Swap by swap through a minibinder for a DUF3795 protein

The target is a DUF3795 domain-containing protein, possibly just one domain of it.

Target sequence: MRKHYTEELIAPCGMNCNICSGYLALKYKLKNTGIHIPYCKGCRPRDKQCAFLKKRCKRLQNKTVQFCYECPKYPCENLNHIDSRYRTFFQMSFLENLRDIKEYGMEKFLRKEEKKWGCPTCGGVLCCHNGLCFWCDRETLKTKRKLYRWENE

Starting binder: MSEIEKEARSAEEEAESAVEEEDVEHIGYAIMYAAFMIHALKNGDREEARHLFEDIEIIAEGLREDEEKPSIRRLIEKLEILISMLREKLQ

Modelled complex:
Amino acid sequence: MRKHYTEELIAPCGMNCNICSGYLALKYKLKNTGIHIPYCKGCRPRDKQCAFLKKRCKRLQNKTVQFCYECPKYPCENLNHIDSRYRTFFQMSFLENLRDIKEYGMEKFLRKEEKKWGCPTCGGVLCCHNGLCFWCDRETLKTKRKLYRWENE
Amino acid sequence: MSEIEKEARSAEEEAESAVEEEDVEHIGYAIMYAAFMIHALKNGDREEARHLFEDIEIIAEGLREDEEKPSIRRLIEKLEILISMLREKLQ
């Protein structure tokens, strides 16, 4: 049965933590199978300073916005930079996610994400950081041991 | 293999040994940014490389908030070696 993504796992910056390697490692308890990827509960549940954005942004630190598009400086330079990195290396865009949430609402965004990142084999989730399904591709994860390694480097 | 990639791999292996600490996931982000920084330098984009380096330093500063934990202290040591090597690339 395919599981629905939850709004709690969508960060203010537009990151979908449902497709993040740390969350998927936790979800599938990969340490129990000998795959040692650090666990993460998601950006909102951990409520800890994110080195990418939250450490550098008072609005995120003080929770005065629910999403970055609520900020008068949106899209700020820091957000544009990490968006560009993710488009280049992971084929994922924070700005596109934020636009979709703002224009179509959270429910439609989550259903679209479930289709986009669904594993075609098992109905699970493809990790945006390495393109692997953490259920189907466990043997690959054991041998490659990638946190954020990319094949073209 | 470049010496920087070898050091990033060493930091990654140390992070795996600290498997129960949520804060060690930040080392994975630092390694990802280091890879982005090397890619930017290969493409001649020194401004992006400098910005990424500053982000890596911010990540390391965040880890120091938990340096009383022995596993975090070891990760900081590995990350500082990596940062030193990356800083030389900006010279």
């Amino acid at each position: 049965m395919r599981k629905h993504y939850t709004e709690e796992l969508i960060a203010p910056c537009g990151m979908n933590c449902n497709i993040c390697s740390g969350y998927l490692a936790l979800k599938y308890k990969l340490k129990n199978t000998g795959i040692h990827i650090p666990y993460c509960k998601g950006c909102r549940p951990r409520d800890k300073q994110c080195a990418f954005l939250k450490k550098r942004c008072k609005r995120l630190q003080n929770k005065t916005v629910q999403f970055c598009y609520e900020c008068p400086k949106y899209p700020c330079e820091n957000l544009n930079h990490i968006d560009s990195r993710y488009r280049t290396f992971f084929q994922m865009s924070f700005l596109e996610n934020l636009r979709d949430i703002k224009e179509y609402g959270m429910e439609k965004f989550l259903r679209k994400e479930e289709k986009k990142w669904g594993c075609p084999t098992c109905g699970g989730v493809l990790c945006c950081h390495n393109g692997l399904c953490f259920w189907c591709d466990r043997e690959t994860l054991k041998t490659k041991r990638k946190l954020y390694r990319w094949e073209n480097e | 293999m470049s010496e920087i990639e070898k050091e990033a791999r060493s930091a990654e292996e140390e992070a795996e040994s600290a498997v129960e600490e949520e804060d060690v996931e930040h080392i994975g982000y630092a390694i990802m940014y280091a890879a982005f920084m090397i890619h930017a330098l290969k493409n001649g984009d020194r401004e992006e490389a400098r910005h990424l380096f500053e982000d890596i330093e911010i990540i390391a500063e965040g880890l120091r908030e938990d340096e009383e934990k022995p596993s975090i202290r070891r990760l900081i040591e590995k990350l500082e070696i990596l940062i030193s090597m990356l800083r030389e690339k900006l010279q």

All structures and binding effects here are computed, so however plausible they look, they remain unmeasured predictions.

The first step, Glu48Ala in the binder's third helix, is predicted to be neutral. The glutamate hydrogen-bonds to target His81 and forms a salt bridge with target Arg85, whereas alanine makes no lasting contact. The binder shifts and finds other contacts, including one from its His39 to target Trp150, which may offset the loss. The starting design remains the reference.

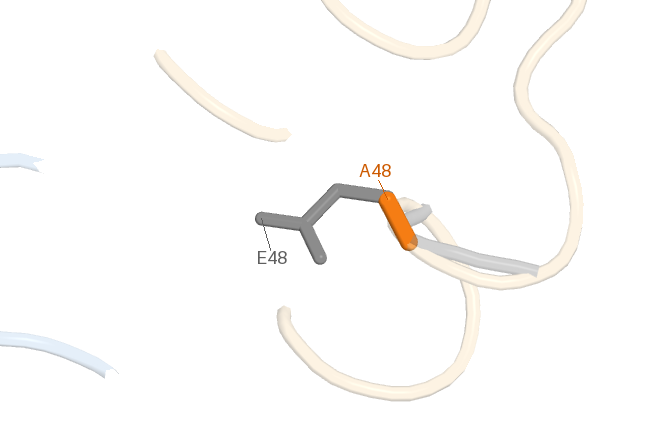
Glu48Ala, with the old binder laid onto the new pose and no target residue near enough to draw; in close-ups the old side chain is gray, the new one orange and target residues blue. The close-ups each come from a single predicted structure, whose polar contacts are dashed; the description keeps to bonds found in a majority of the models.

Asp23Asn, in the loop between the binder's first two helices, ranks far better. The aspartate's salt bridge with target Arg46 gives way to an asparagine that rests against target Lys31 and hydrogen-bonds to the backbone of target Tyr39. The pose moves, and binder Glu12 and Glu16 now pair with target Lys146. A neutral amide, able to donate hydrogen bonds as well as accept them, seems to allow a more favorable seating. This becomes the reference.

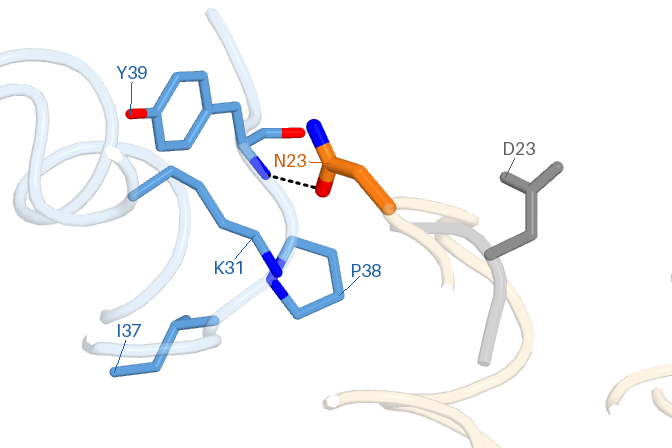
Asp23Asn with target Lys31, Ile37, Pro38 and Tyr39, the old binder laid onto the new pose.

Glu12Tyr + Phe36Met has a strongly negative predicted effect. In the first helix, Glu12 gives up salt bridges to target Lys146 and Arg149 for a tyrosine that only grazes target Lys144. In the second, methionine keeps Phe36's contacts with target Phe89 and Phe90 but loses Arg85. Either the missing charge or the missing ring could be responsible.

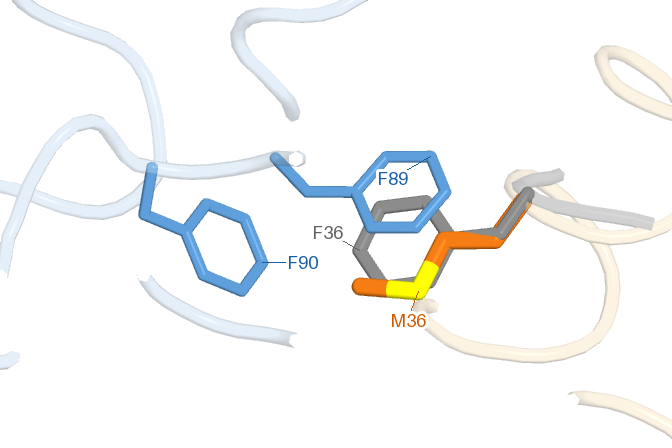
Phe36Met with target Phe89 and Phe90, the old binder laid onto the new pose.

Glu20Tyr + Asp55Asn ranks far worse, and the complex can no longer be placed reliably. In the reference, binder Glu20 lies against target His36, while Asp55, in the third helix, touches target Phe52 and forms salt bridges with Arg56 and Arg85. Neutralizing an acid between arginines is a plausible cost, but the tyrosine's share is unknown.

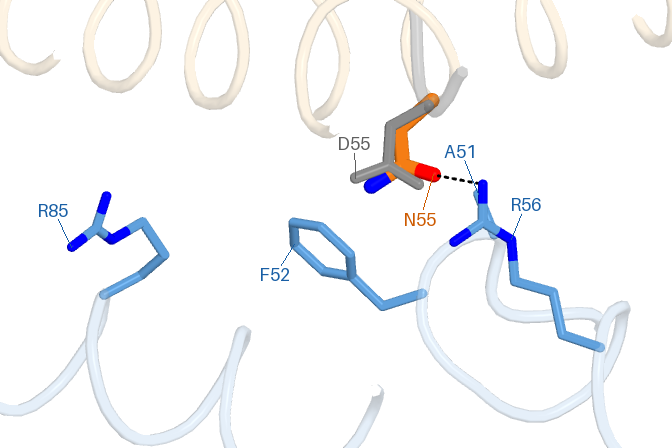
Asp55Asn with target Ala51, Phe52, Arg56 and Arg85.

Val19Ile, near the end of the first helix, is predicted to be beneficial. Valine touches target His36 and Pro38, and its backbone hydrogen-bonds to target Lys31; in this model isoleucine keeps only the Pro38 contact. The extra carbon may fit the proline ring more snugly, though the contacts alone do not explain the gain. Ile19 joins Asn23 in the reference.

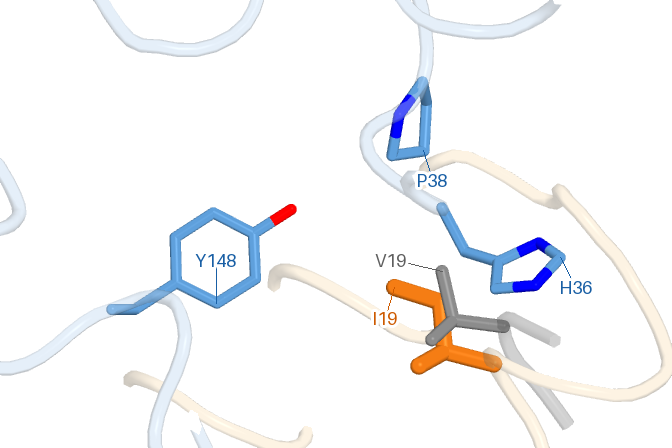
Val19Ile with target His36, Pro38 and Tyr148.

With Ala35Lys, in the second helix, the design ranks worse. Lysine keeps the alanine's contact with target Phe89 and even adds a salt bridge to target Glu153. That pairing apparently does not pay for fitting a long, charged side chain where a methyl group sat.

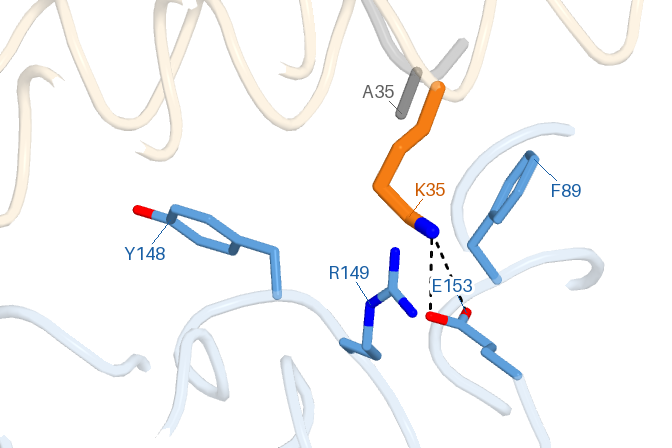
Ala35Lys with target Phe89, Tyr148, Arg149 and Glu153.

The predicted effect of His26Tyr + Gly28Ser, both early in the second helix, is positive. His26 has no persistent partner, and tyrosine only brushes target Ala51 and Lys55. Gly28 scarcely reaches target Tyr148, whereas serine sits against it and forms a hydrogen bond. The serine offers the more obvious explanation, but neither swap is tested alone. Both enter the reference.

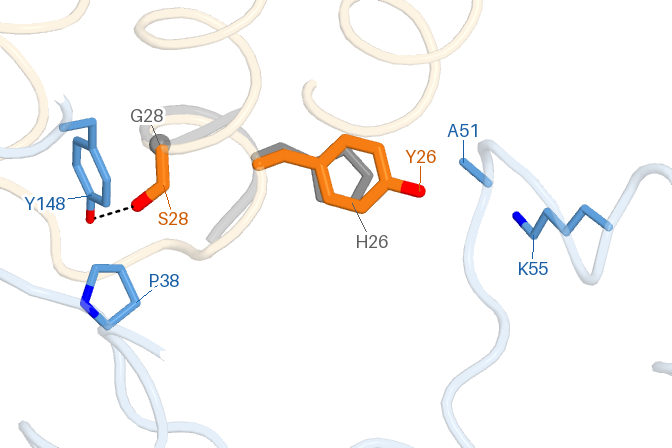
His26Tyr + Gly28Ser with target Pro38, Ala51, Lys55 and Tyr148.

Glu48Asp + His51Ser, in the third helix, leaves the ranking about the same and is not kept. The shorter acid still engages target His81 and Arg85. Binder His51 hydrogen-bonds to target Glu77 and His81; serine loses Glu77 but stays against His81 and bonds to target Arg85 and, through the backbone, Arg56. This polar patch seems able to trade one set of hydrogen bonds for another.

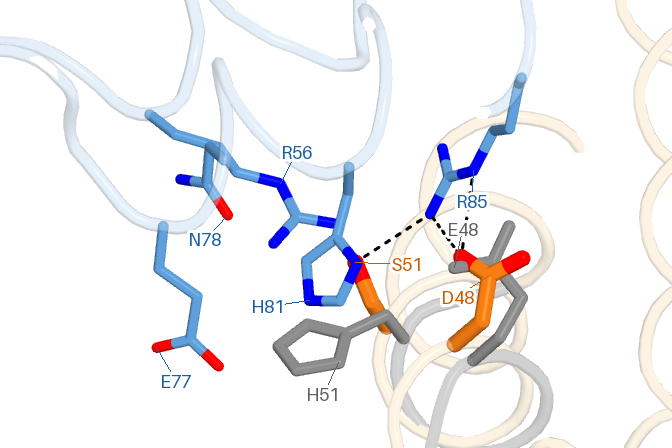
Glu48Asp + His51Ser with target Arg56, Glu77, Asn78, His81 and Arg85.

Ala35Met + His51Ser is predicted to be strongly deleterious. Where alanine just skims target Phe89 and Arg149, methionine reaches target Trp150, and Ser51 exchanges the histidine's partners for target Arg85. The binder shifts, separating its Glu12, Glu20 and Asn23 from target Lys146, His36 and Pro38, respectively. Since Ser51 was tolerated in the previous step, suspicion falls on the methionine.

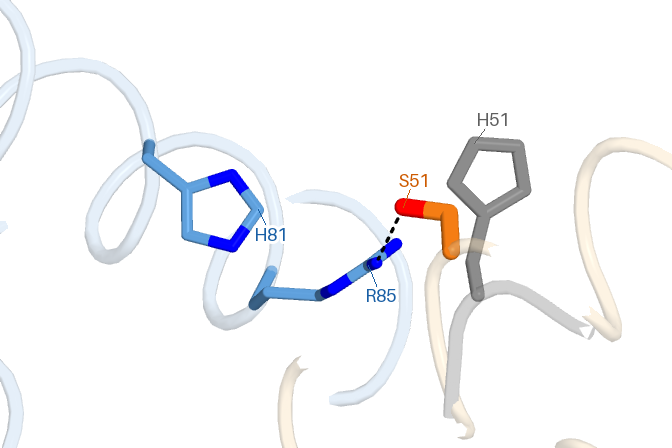
His51Ser with target His81 and Arg85, the old binder laid onto the new pose.

Glu47Ser, in the third helix, is predicted to make no real difference. It removes a negative charge close to target Glu77 and adds a hydrogen bond to target His81. Both look helpful, so perhaps this spot simply carries little weight. The reference keeps Glu47.

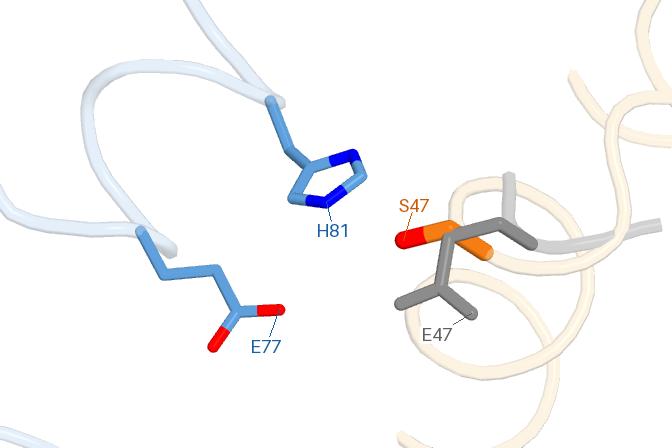
Glu47Ser with target Glu77 and His81.

His51Ser on its own ranks level with the reference and is set aside. Serine again loses the hydrogen bonds to target Glu77 and His81, remains in contact with His81 and bonds to target Arg85. The histidine thus appears replaceable, which strengthens the case against Met35 in the earlier pair.

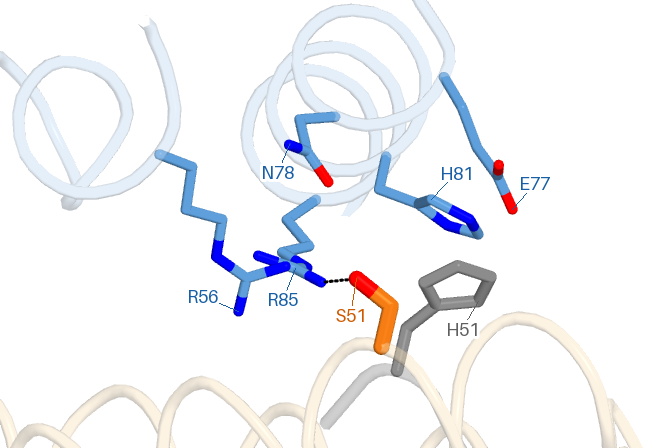
His51Ser with target Arg56, Glu77, Asn78, His81 and Arg85.

Arg9Tyr + Ala35Met ranks much worse. In the first helix, tyrosine replaces a positive charge near target Lys146 and lies against target Arg145 and Trp150, while methionine nestles among target Phe89, Phe90 and Trp150. Attractive as that looks locally, the pose moves, and binder Glu12, Glu20 and Asn23 lose the same partners as with the previous Met35 design.

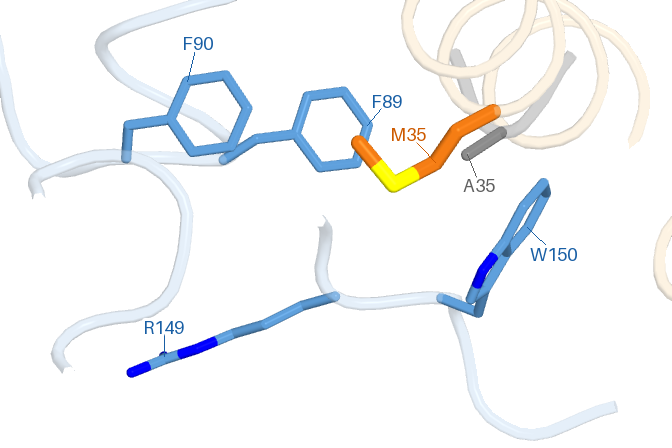
Ala35Met with target Phe89, Phe90, Arg149 and Trp150.

For Glu12Asp + Tyr29Phe, the predicted effect is large and negative. The shorter acid pairs with target Arg145 instead of Lys146. In the second helix, phenylalanine keeps the contact with target Phe52 but lacks the hydroxyl for Tyr29's hydrogen bond to target Lys48. The binder shifts, and its Ser28 loses the bond to target Tyr148. The two swaps cannot be disentangled here.

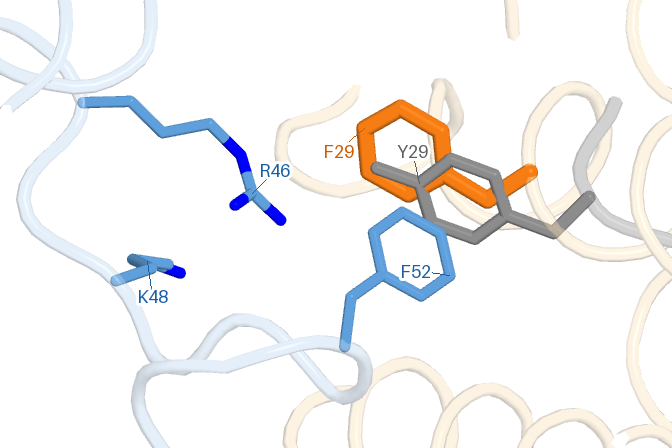
Tyr29Phe with target Arg46, Lys48 and Phe52.

Ala35Met alone ranks far worse. Methionine now leans on target Tyr148, in place of alanine's light contact with Phe89 and Arg149, and binder Glu12, Glu20 and Asn23 once more lose their partners. This swap is enough to account for both earlier pairs containing it. Taken with the lysine result, it suggests that a long side chain here disturbs the wider interface.

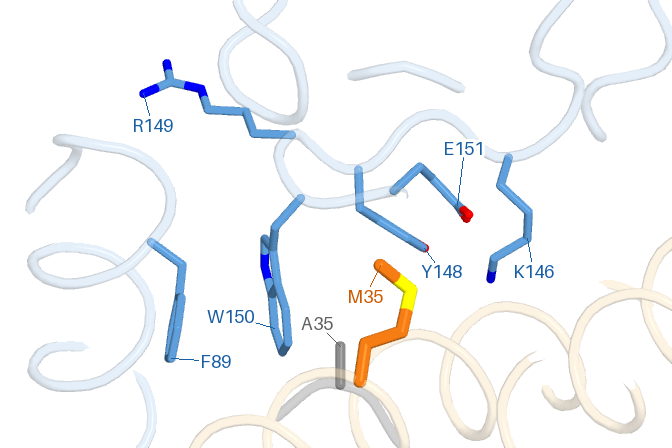
Ala35Met with target Phe89, Lys146, Tyr148, Arg149, Trp150 and Glu151.

Asn23Asp + Glu25Ile is predicted to be highly deleterious. The restored aspartate leaves target Lys31 and Pro38 and takes over the salt bridges to target Arg46 and Lys48 that Glu25 made from the start of the second helix. Isoleucine settles against target Pro38 and Cys40, and the pose changes. The result agrees with the earlier preference for Asn23, although losing Glu25 may also contribute.

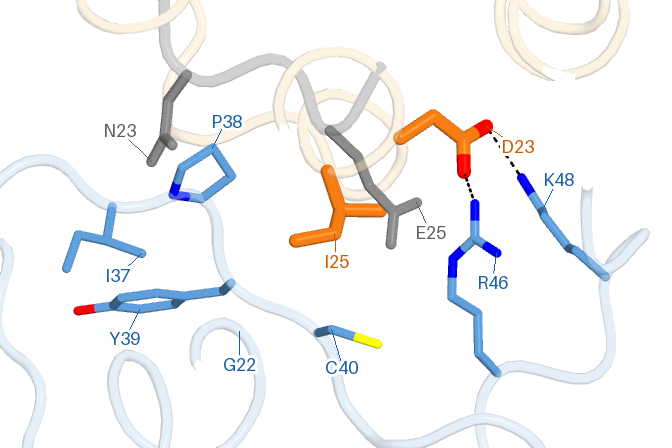
Asn23Asp + Glu25Ile with target Pro38, Tyr39, Cys40, Arg46 and Lys48.

Glu48Leu drops the design far down the ranking. Leucine abandons target His81 and Arg85 for target Phe89, and the binder moves, losing contacts as distant as its Glu12 salt bridge. Alanine was neutral here, albeit in the starting design, so the lost charge may not be the whole story. More likely, a bulky hydrophobic group also favors a poorer pose.

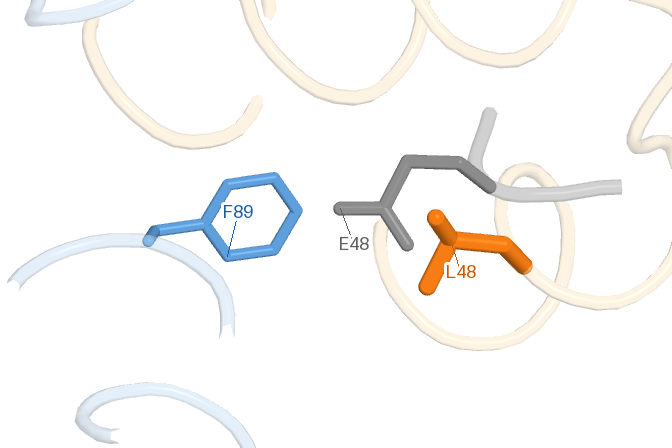
Glu48Leu with target Phe89, the old binder laid onto the new pose.

Asn23Leu ranks far worse, and no dependable binding mode emerges. Leucine is close in size to the asparagine that lies against target Lys31 and Pro38, but its side chain cannot hydrogen-bond. With aspartate also disfavored, this loop position seems to need a polar but uncharged residue.

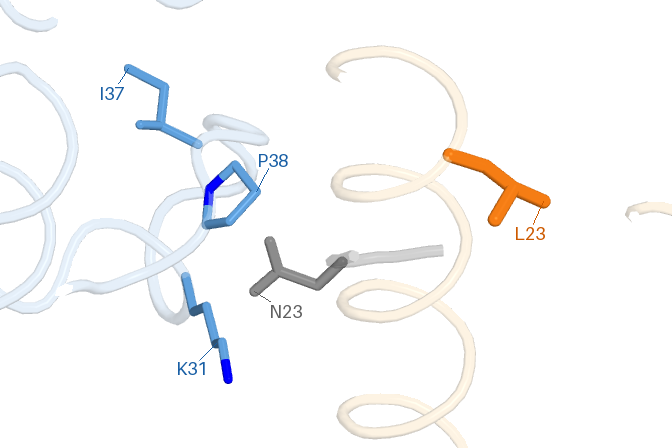
Asn23Leu with target Lys31, Ile37 and Pro38, the variant laid onto the earlier design's pose.

Tyr29Glu has a negative predicted effect. Glutamate hydrogen-bonds to the backbone of target Ala51 but gives up both the bond to target Lys48 and the contact with target Phe52, which binder Ile59 loses too. Tyrosine probably suits this site by supplying a ring and a hydroxyl together, a reading consistent with the phenylalanine pair.

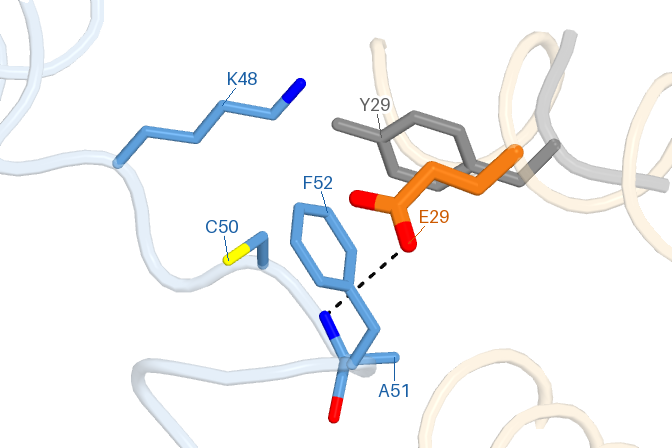
Tyr29Glu with target Lys48, Cys50, Ala51 and Phe52.

The best design overall is the reference carrying Val19Ile + Asp23Asn + His26Tyr + Gly28Ser. It ranks far better than the start, and its interface is predicted with confidence.

Final binder: MSEIEKEARSAEEEAESAIEEENVEYISYAIMYAAFMIHALKNGDREEARHLFEDIEIIAEGLREDEEKPSIRRLIEKLEILISMLREKLQ

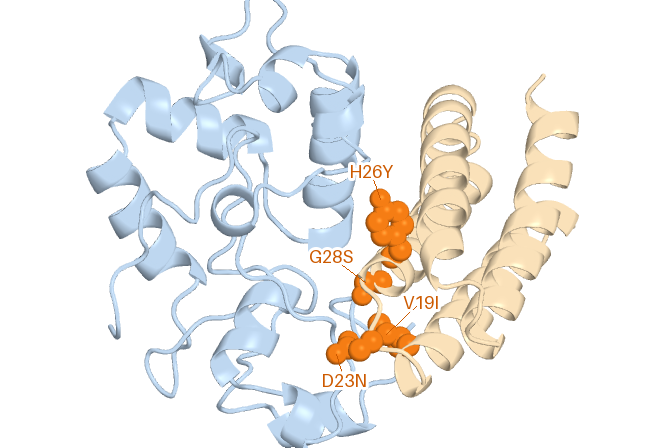
The whole final complex, with the target pale blue, the binder pale orange and the side chains that differ from the start as orange spheres.

The predictions favor a binder that meets the target's aromatic residues with well-fitted side chains and its basic residues with acids. The clearest preferences are a neutral amide at binder position 23 and isoleucine at 19, both beside target Pro38, tyrosine at 29 against target Phe52 and Lys48, and a small residue at 35. Ser28, bonded to target Tyr148, is favored together with Tyr26.

Binder Met32 and Phe36 cover target Phe90, with Phe36 also reaching Phe89. Around them, binder Glu12 pairs with target Lys146, Glu25 with Arg46 and Lys48, and Asp55 with Arg56 and Arg85. These look worth keeping, though Met32 is untested and the others are changed only in pairs. Binder positions 47 and 51 accept serine, and 48 tolerates alanine or aspartate in the designs tried. The predictions argue against long side chains at 35, leucine at 48, aspartate or leucine at 23, and glutamate at 29, even where the swap offers an appealing new contact.